Our target was the antitoxin HipB from Escherichia coli.

Its sequence: MMSFQKIYSPTQLANAMKLVRQQNGWTQSELAKKIGIKQATISNFENNPDNTTLTTFFKILQSLELSMTLCDAKNASPESTEQQNLEW

The starting antibody Fv, numbered sequentially along each chain: VH: QVQLQQSGPRLVRPSQTLSLTCAISGDSISSSNAAWSWIRQSPSRGLEWLGRTFYINRFHNDYAVSVKSRITVNPDTSRNQFTLQLNSVTPEDTALYYCAREYSPKPGSFPYYFDYWGQGTLVTVSS VL: QSALTQPASVSGSPGQSITISCTGTSSDKVLFLLLNWYQQHPDKAPKVLLYEVSKRLSGVSSRFSGSKSGNTASLTISGLQAEDQADYHCSSYAFDNTTVFGGGTKLTVL

Every structure and every effect on binding here came from a prediction model, not from measurement.

## Design 1: CDR-H2

We begin with heavy-chain I56->Q/H60->Y, which the model found less likely to bind than the starting baseline. Isoleucine had rested against target Y8 and S9, while glutamine kept only Y8. Tyrosine retained the histidine's contact with Y8 and also reached target A73, N75 and A76. The antibody shifted, and heavy-chain D62 lost its hydrogen bond to Y8, so the extra reach may have cost it the original fit.

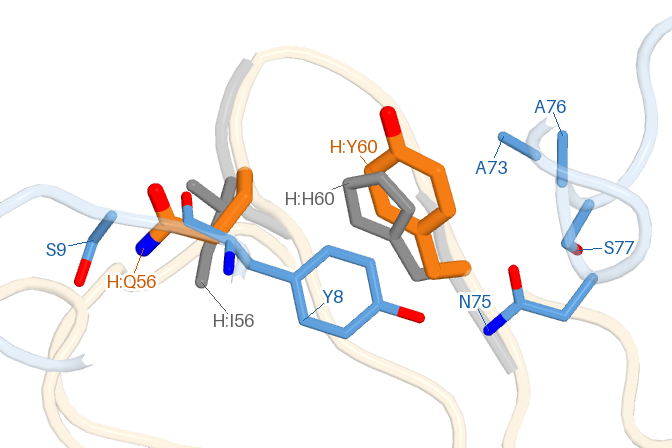
Heavy-chain I56->Q/H60->Y, with the old binder laid onto the new pose, old side chains gray, new ones orange, and target Y8, S9, A73, N75 and A76 blue. Throughout, dashed lines are the polar contacts of just the one model drawn; the text follows the consensus of the predictions, so the two can differ.

## Design 2: CDR-H3 and CDR-L1

Heavy-chain K106->G/P107->D with light-chain L33->I lowered the predicted likelihood of binding. In the baseline, the lysine and the proline's backbone met target T11, and the leucine lay against target L19 and Q22. The model could not place the variant reliably, leaving no new contacts to explain the loss.

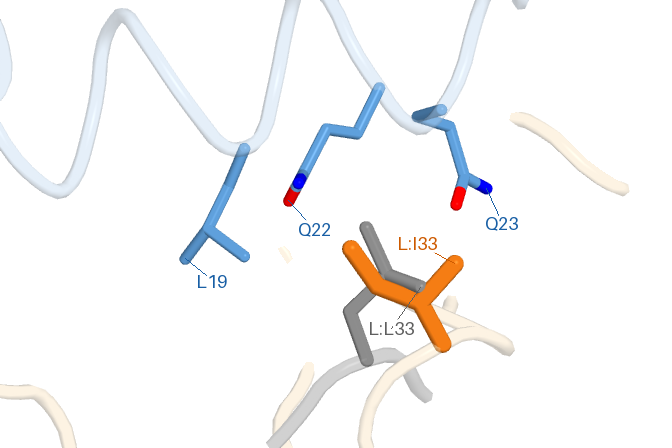
Light-chain L33->I beside target L19, Q22 and Q23.

## Design 3: CDR-H2 and CDR-H3

With heavy-chain H60->N/Y103->H/S109->F, binding was about as likely as before, by the model. Asparagine still met target Y8, and position 103 made no lasting contact either way. Where serine had grazed target T11 and Q12, phenylalanine packed against T11 and N15. But heavy-chain I56 and G108 let go of target S9, so gains and losses may have cancelled.

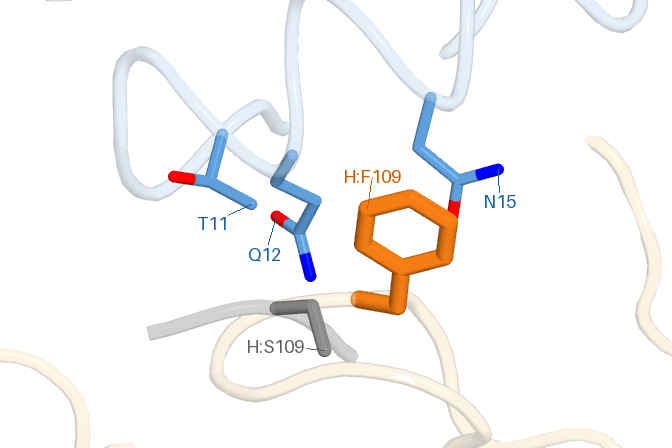
Heavy-chain S109->F with target T11, Q12 and N15.

## Design 4: Two glycines

Heavy-chain S109->G with light-chain D96->G made the antibody more likely to bind, by the model. The heavy-chain glycine replaced a glancing contact with a backbone hydrogen bond to target Q12. The light-chain glycine traded aspartate's packing against target Q5 for a backbone hydrogen bond to it. Light-chain Y93 also bonded to Q5, although some hydrogen bonds elsewhere disappeared.

Why might smaller residues help? Glycine is flexible and has no side chain in the way, which plausibly let one or both loops settle against the target. The pair entered the baseline together.

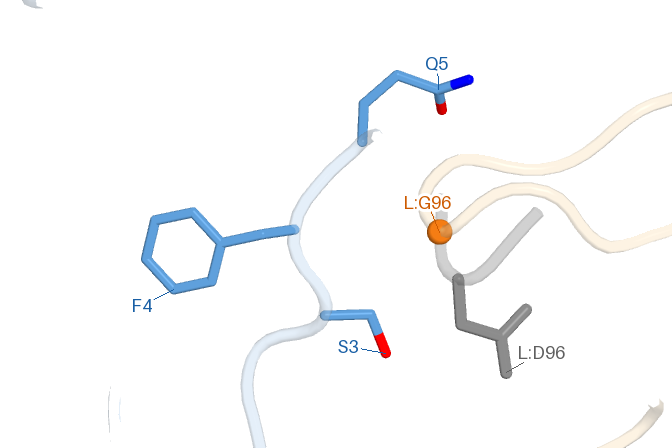
Light-chain D96->G beside target S3, F4 and Q5.

## Design 5: Light-chain aromatics

Next came light-chain L31->Y/F95->S, which the model judged slightly more likely to bind. In the current baseline, the leucine had no stable contact. Tyrosine, longer and tipped with a hydroxyl, reached target L19 and Q5 and hydrogen-bonded to the latter. Meanwhile, phenylalanine's packing against target S3 and Q5 gave way to a faint touch from serine. The new ring may have outweighed the lost one, but neither substitution was tested alone. Both were carried forward.

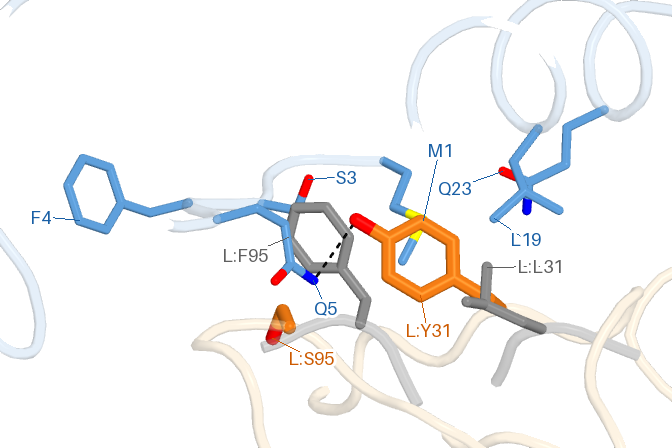
Light-chain L31->Y/F95->S with target S3, F4, Q5 and L19.

## Design 6: CDR-L1 and CDR-L3

Light-chain K29->V/V30->I/A94->G raised the predicted likelihood of binding slightly. Valine dropped lysine's marginal contact with target M2, and position 30 still only skimmed target Q23. Glycine kept alanine's backbone hydrogen bond to target Q5, while nearby light-chain G96 recovered a bond to Q5 that it had lost in design 5. A more pliable CDR-L3 is one possible explanation. All three substitutions joined the baseline.

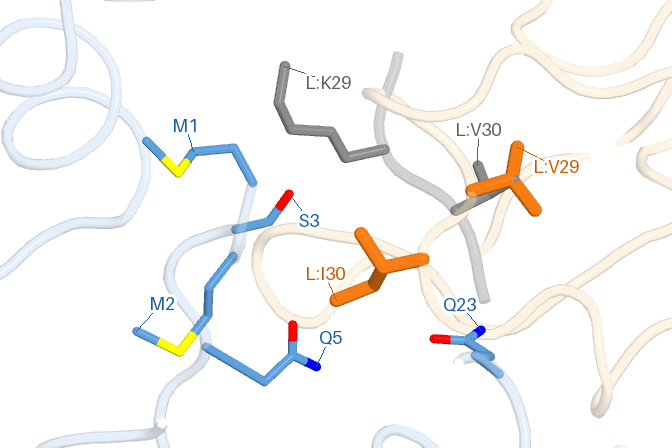
Light-chain K29->V/V30->I near target M2, Q5 and Q23.

## Design 7: Polar light-chain substitutions

The model found light-chain L33->H/Y93->Q/N97->T less likely to bind. Histidine kept target Q22 but lost L19, a natural hydrophobic partner for leucine. Glutamine preserved the hydrogen bond to target Q5. Threonine still held target K6 but no longer packed against Q5, and light-chain G96 lost its bond there too. Thinner coverage of L19 and Q5 may explain the decline.

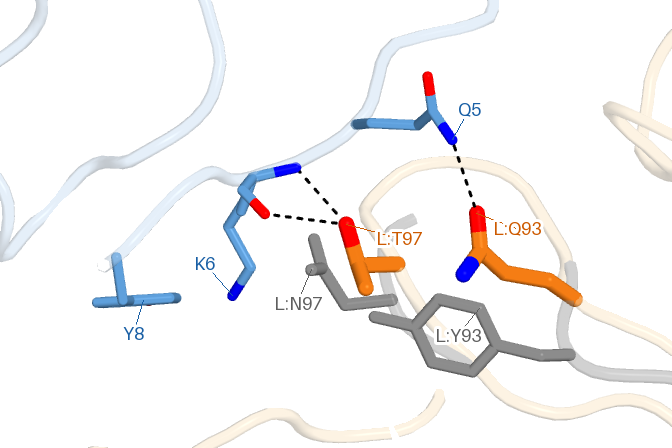
Light-chain Y93->Q/N97->T with target Q5, K6 and Y8.

## Design 8: The CDR-H3 loop

Heavy-chain K106->H/G108->L left the modelled chance of binding essentially unchanged. Lysine had leaned on target T11 and hydrogen-bonded to N47 and the E46 backbone, whereas histidine merely brushed T11 and N15. Leucine kept glycine's backbone bond to target S9. New light-chain contacts with target M1 and S3 perhaps offset the losses, and the baseline stood.

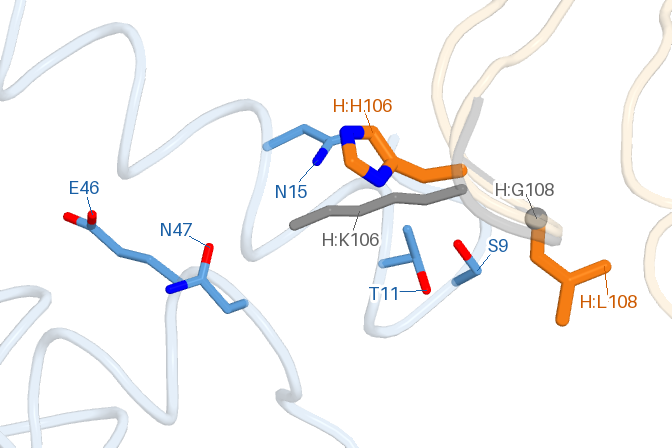
Heavy-chain K106->H/G108->L near target S9, T11, N15, E46 and N47.

## Design 9: Both CDR3 loops

Binding was again about equally likely, by the model, for heavy-chain P107->G/F114->L with light-chain Y93->L. Glycine lost proline's backbone hydrogen bond to target T11, and position 114 stayed off the interface. The light-chain leucine, lacking a hydroxyl, packed against target Q5 instead of bonding to it. A new salt bridge between heavy-chain D62 and target K6 may have compensated. None of these substitutions was kept.

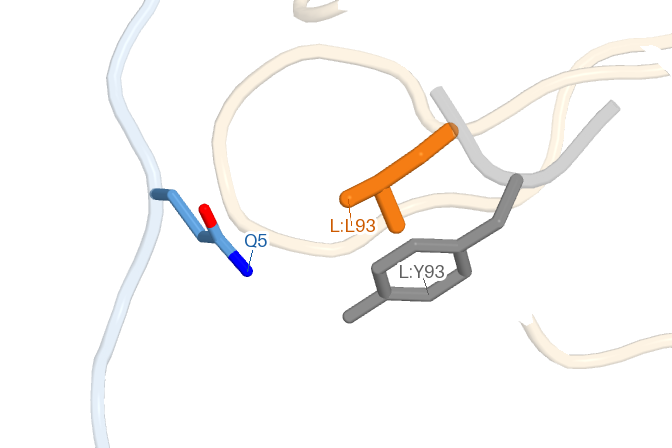
Light-chain Y93->L beside target Q5.

## Design 10: Heavy-chain 110 and light-chain 96

Now take heavy-chain F110->N with light-chain G96->M, which the model rated far less likely to bind. The phenylalanine had covered Q12, N15, A16 and L19 along a target helix. Small, polar asparagine offered only a hydrogen bond to N15, and light-chain Y31 also came away from target Q5 and L19. Methionine kept the backbone bond to target F4 and packed against it, but lost the bond to Q5. Uncovering the helix seemed the likeliest cause, though methionine may have contributed.

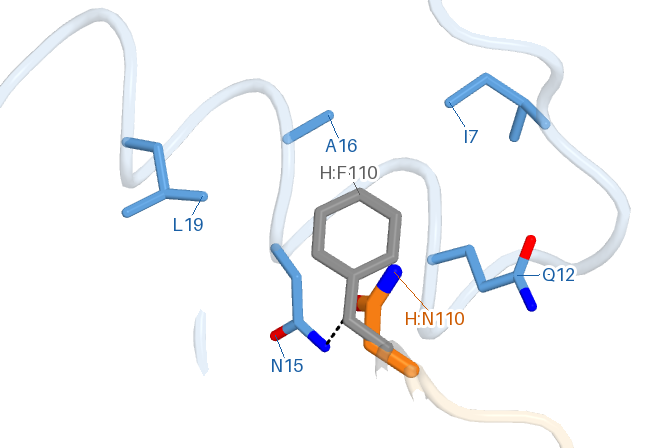
Heavy-chain F110->N with target I7, Q12, N15, A16 and L19.

## Design 11: Light-chain 31 and 95

The predicted likelihood of binding fell with light-chain Y31->L/S95->D. Leucine met target Q5 and L19, as tyrosine had, and aspartate packed against target S3 and F4 where serine had made little contact. Those local contacts did not explain the result. The cost may have arisen elsewhere, since heavy-chain G109 and light-chain G96 lost their backbone bonds to target Q12 and Q5, respectively.

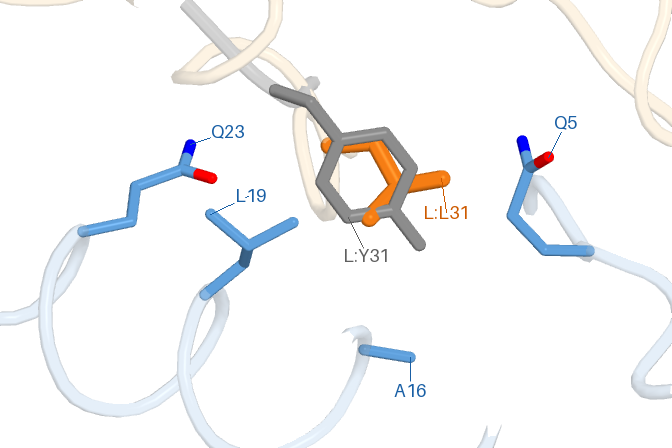
Light-chain Y31->L beside target Q5, A16, L19 and Q23.

## Design 12: CDR-H1 and both CDR3 loops

Heavy-chain S32->T/F114->L with light-chain Y93->L was less likely to bind, according to the model. Neither heavy-chain position held the target before or after, and the light-chain leucine only grazed target Q5, to which tyrosine had bonded. Heavy-chain F110 also lost its bond to target N15 and its contact with A16. Both leucines had been tolerated in design 9, so the accompanying substitutions apparently mattered, perhaps through loop shape.

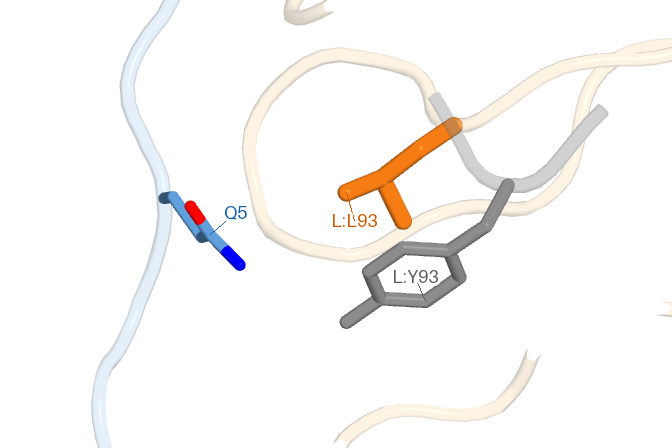
Light-chain Y93->L and target Q5 in this design.

## Design 13: Heavy-chain 57 and light-chain 31

The model saw about the same chance of binding for heavy-chain N57->S with light-chain Y31->F. Position 57 made no lasting contact in either form. Phenylalanine kept tyrosine's packing against target Q5 and L19 and added A16, suggesting that the hydroxyl was dispensable here. The baseline remained as it was.

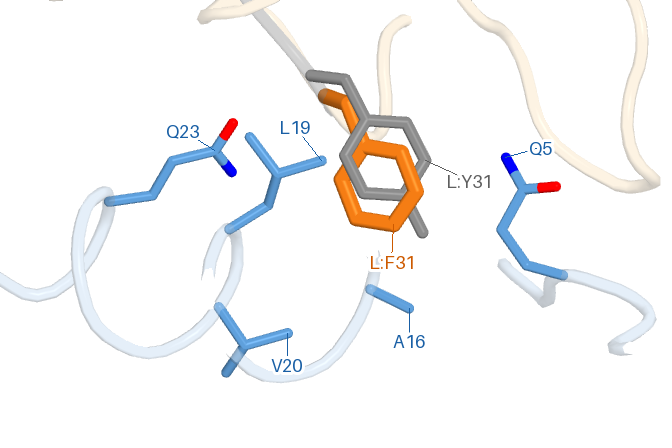
Light-chain Y31->F with target Q5, A16, L19, V20 and Q23.

## Design 14: Two heavy-chain phenylalanines

Heavy-chain F54->I/F110->H made binding less likely, by the model. Isoleucine still lay against target Y8. Histidine packed against target N15 and hydrogen-bonded to it, but gave up Q12, A16 and L19. As in design 10, a smaller, more polar side chain seemed unable to cover this helix, though again it came with a second substitution.

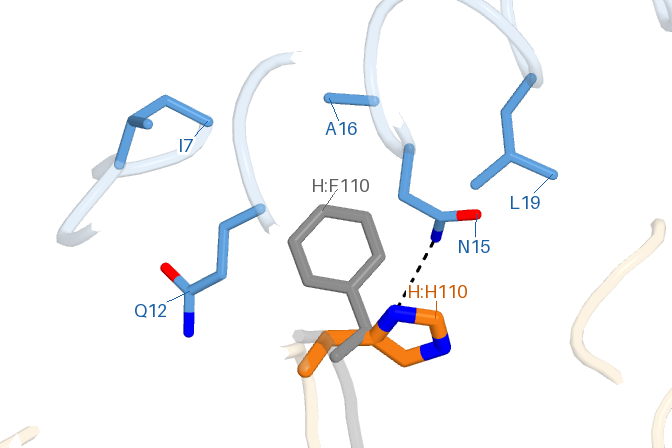
Heavy-chain F110->H near target I7, Q12, N15, A16 and L19.

## Design 15: Aromatics in CDR-L1

With light-chain Y31->F/L34->Y, the modelled likelihood of binding dropped. Position 34 exchanged leucine's packing against target L19 for a tyrosine hydrogen bond to N15. The antibody shifted, and position 31 lost its hold on target Q5 and L19. Because phenylalanine had been tolerated there in design 13, the bulkier residue at 34 was the stronger suspect.

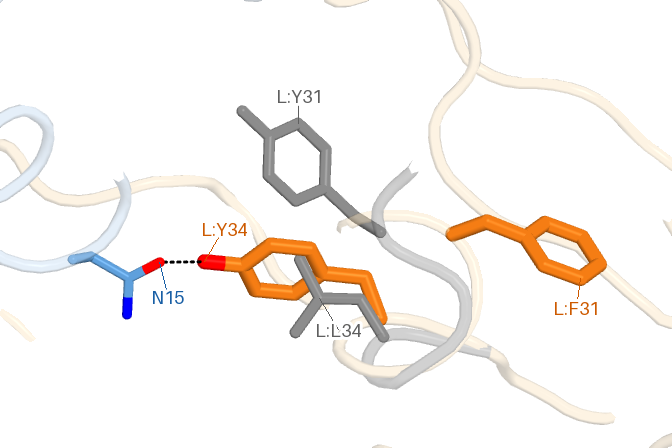
Light-chain Y31->F/L34->Y near target N15, with the old binder laid onto the new pose.

## Design 16: Heavy-chain 56 and 60

Heavy-chain I56->H/H60->L came out less likely to bind in the model. Both positions still met target Y8, but the new histidine touched target Q12 in place of S9. Heavy-chain G109 lost its bond to Q12, and heavy-chain D62 its bond to Y8. Simply touching Y8 was apparently not enough to preserve the surrounding hydrogen bonds.

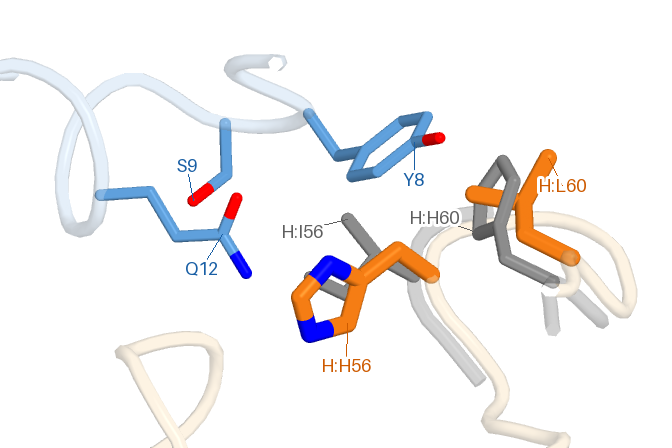
Heavy-chain I56->H/H60->L with target Y8, S9 and Q12.

## What HipB wanted from a binder

The best overall was design 6, carrying heavy-chain S109->G and light-chain K29->V/V30->I/L31->Y/A94->G/F95->S/D96->G. By the model, it was far more likely to bind than the starting antibody, with moderate confidence in the predicted interface.

Its sequence: VH: QVQLQQSGPRLVRPSQTLSLTCAISGDSISSSNAAWSWIRQSPSRGLEWLGRTFYINRFHNDYAVSVKSRITVNPDTSRNQFTLQLNSVTPEDTALYYCAREYSPKPGGFPYYFDYWGQGTLVTVSS VL: QSALTQPASVSGSPGQSITISCTGTSSDVIYFLLLNWYQQHPDKAPKVLLYEVSKRLSGVSSRFSGSKSGNTASLTISGLQAEDQADYHCSSYGSGNTTVFGGGTKLTVL

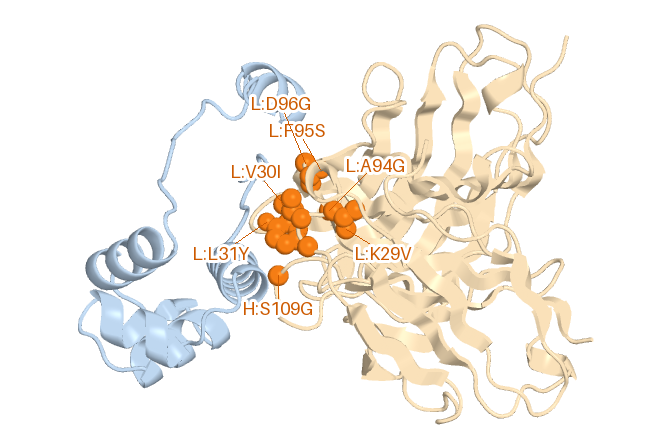
The whole final complex, with the target pale blue, the binder pale orange, and side chains that differ from the start as orange spheres.

So what should we take away? Substitutions always came in groups, so these lessons are inferences. On the target helix from Q12 to L19, the predictions favored hydrophobic cover: phenylalanine at heavy-chain 110, leucines at light-chain 33 and 34, and tyrosine or phenylalanine at light-chain 31.

They also favored small, flexible residues where the backbone made hydrogen bonds: glycine at heavy-chain 109 for target Q12, and at light-chain 94 and 96 along target F4 and Q5. Light-chain Y93 and N97 supplied polar partners for target Q5 and K6. Around target Y8, nothing tried improved on the packing of heavy-chain F54, I56 and H60, with a hydrogen bond from D62.

The predictions argued against small or polar replacements at heavy-chain 110, against uncovering target L19, and against heavy-chain 56 substitutions that surrendered target S9. Nor did they reward every added contact: the salt bridge from heavy-chain D62 to target K6 appeared repeatedly, but never in a design that beat the baseline.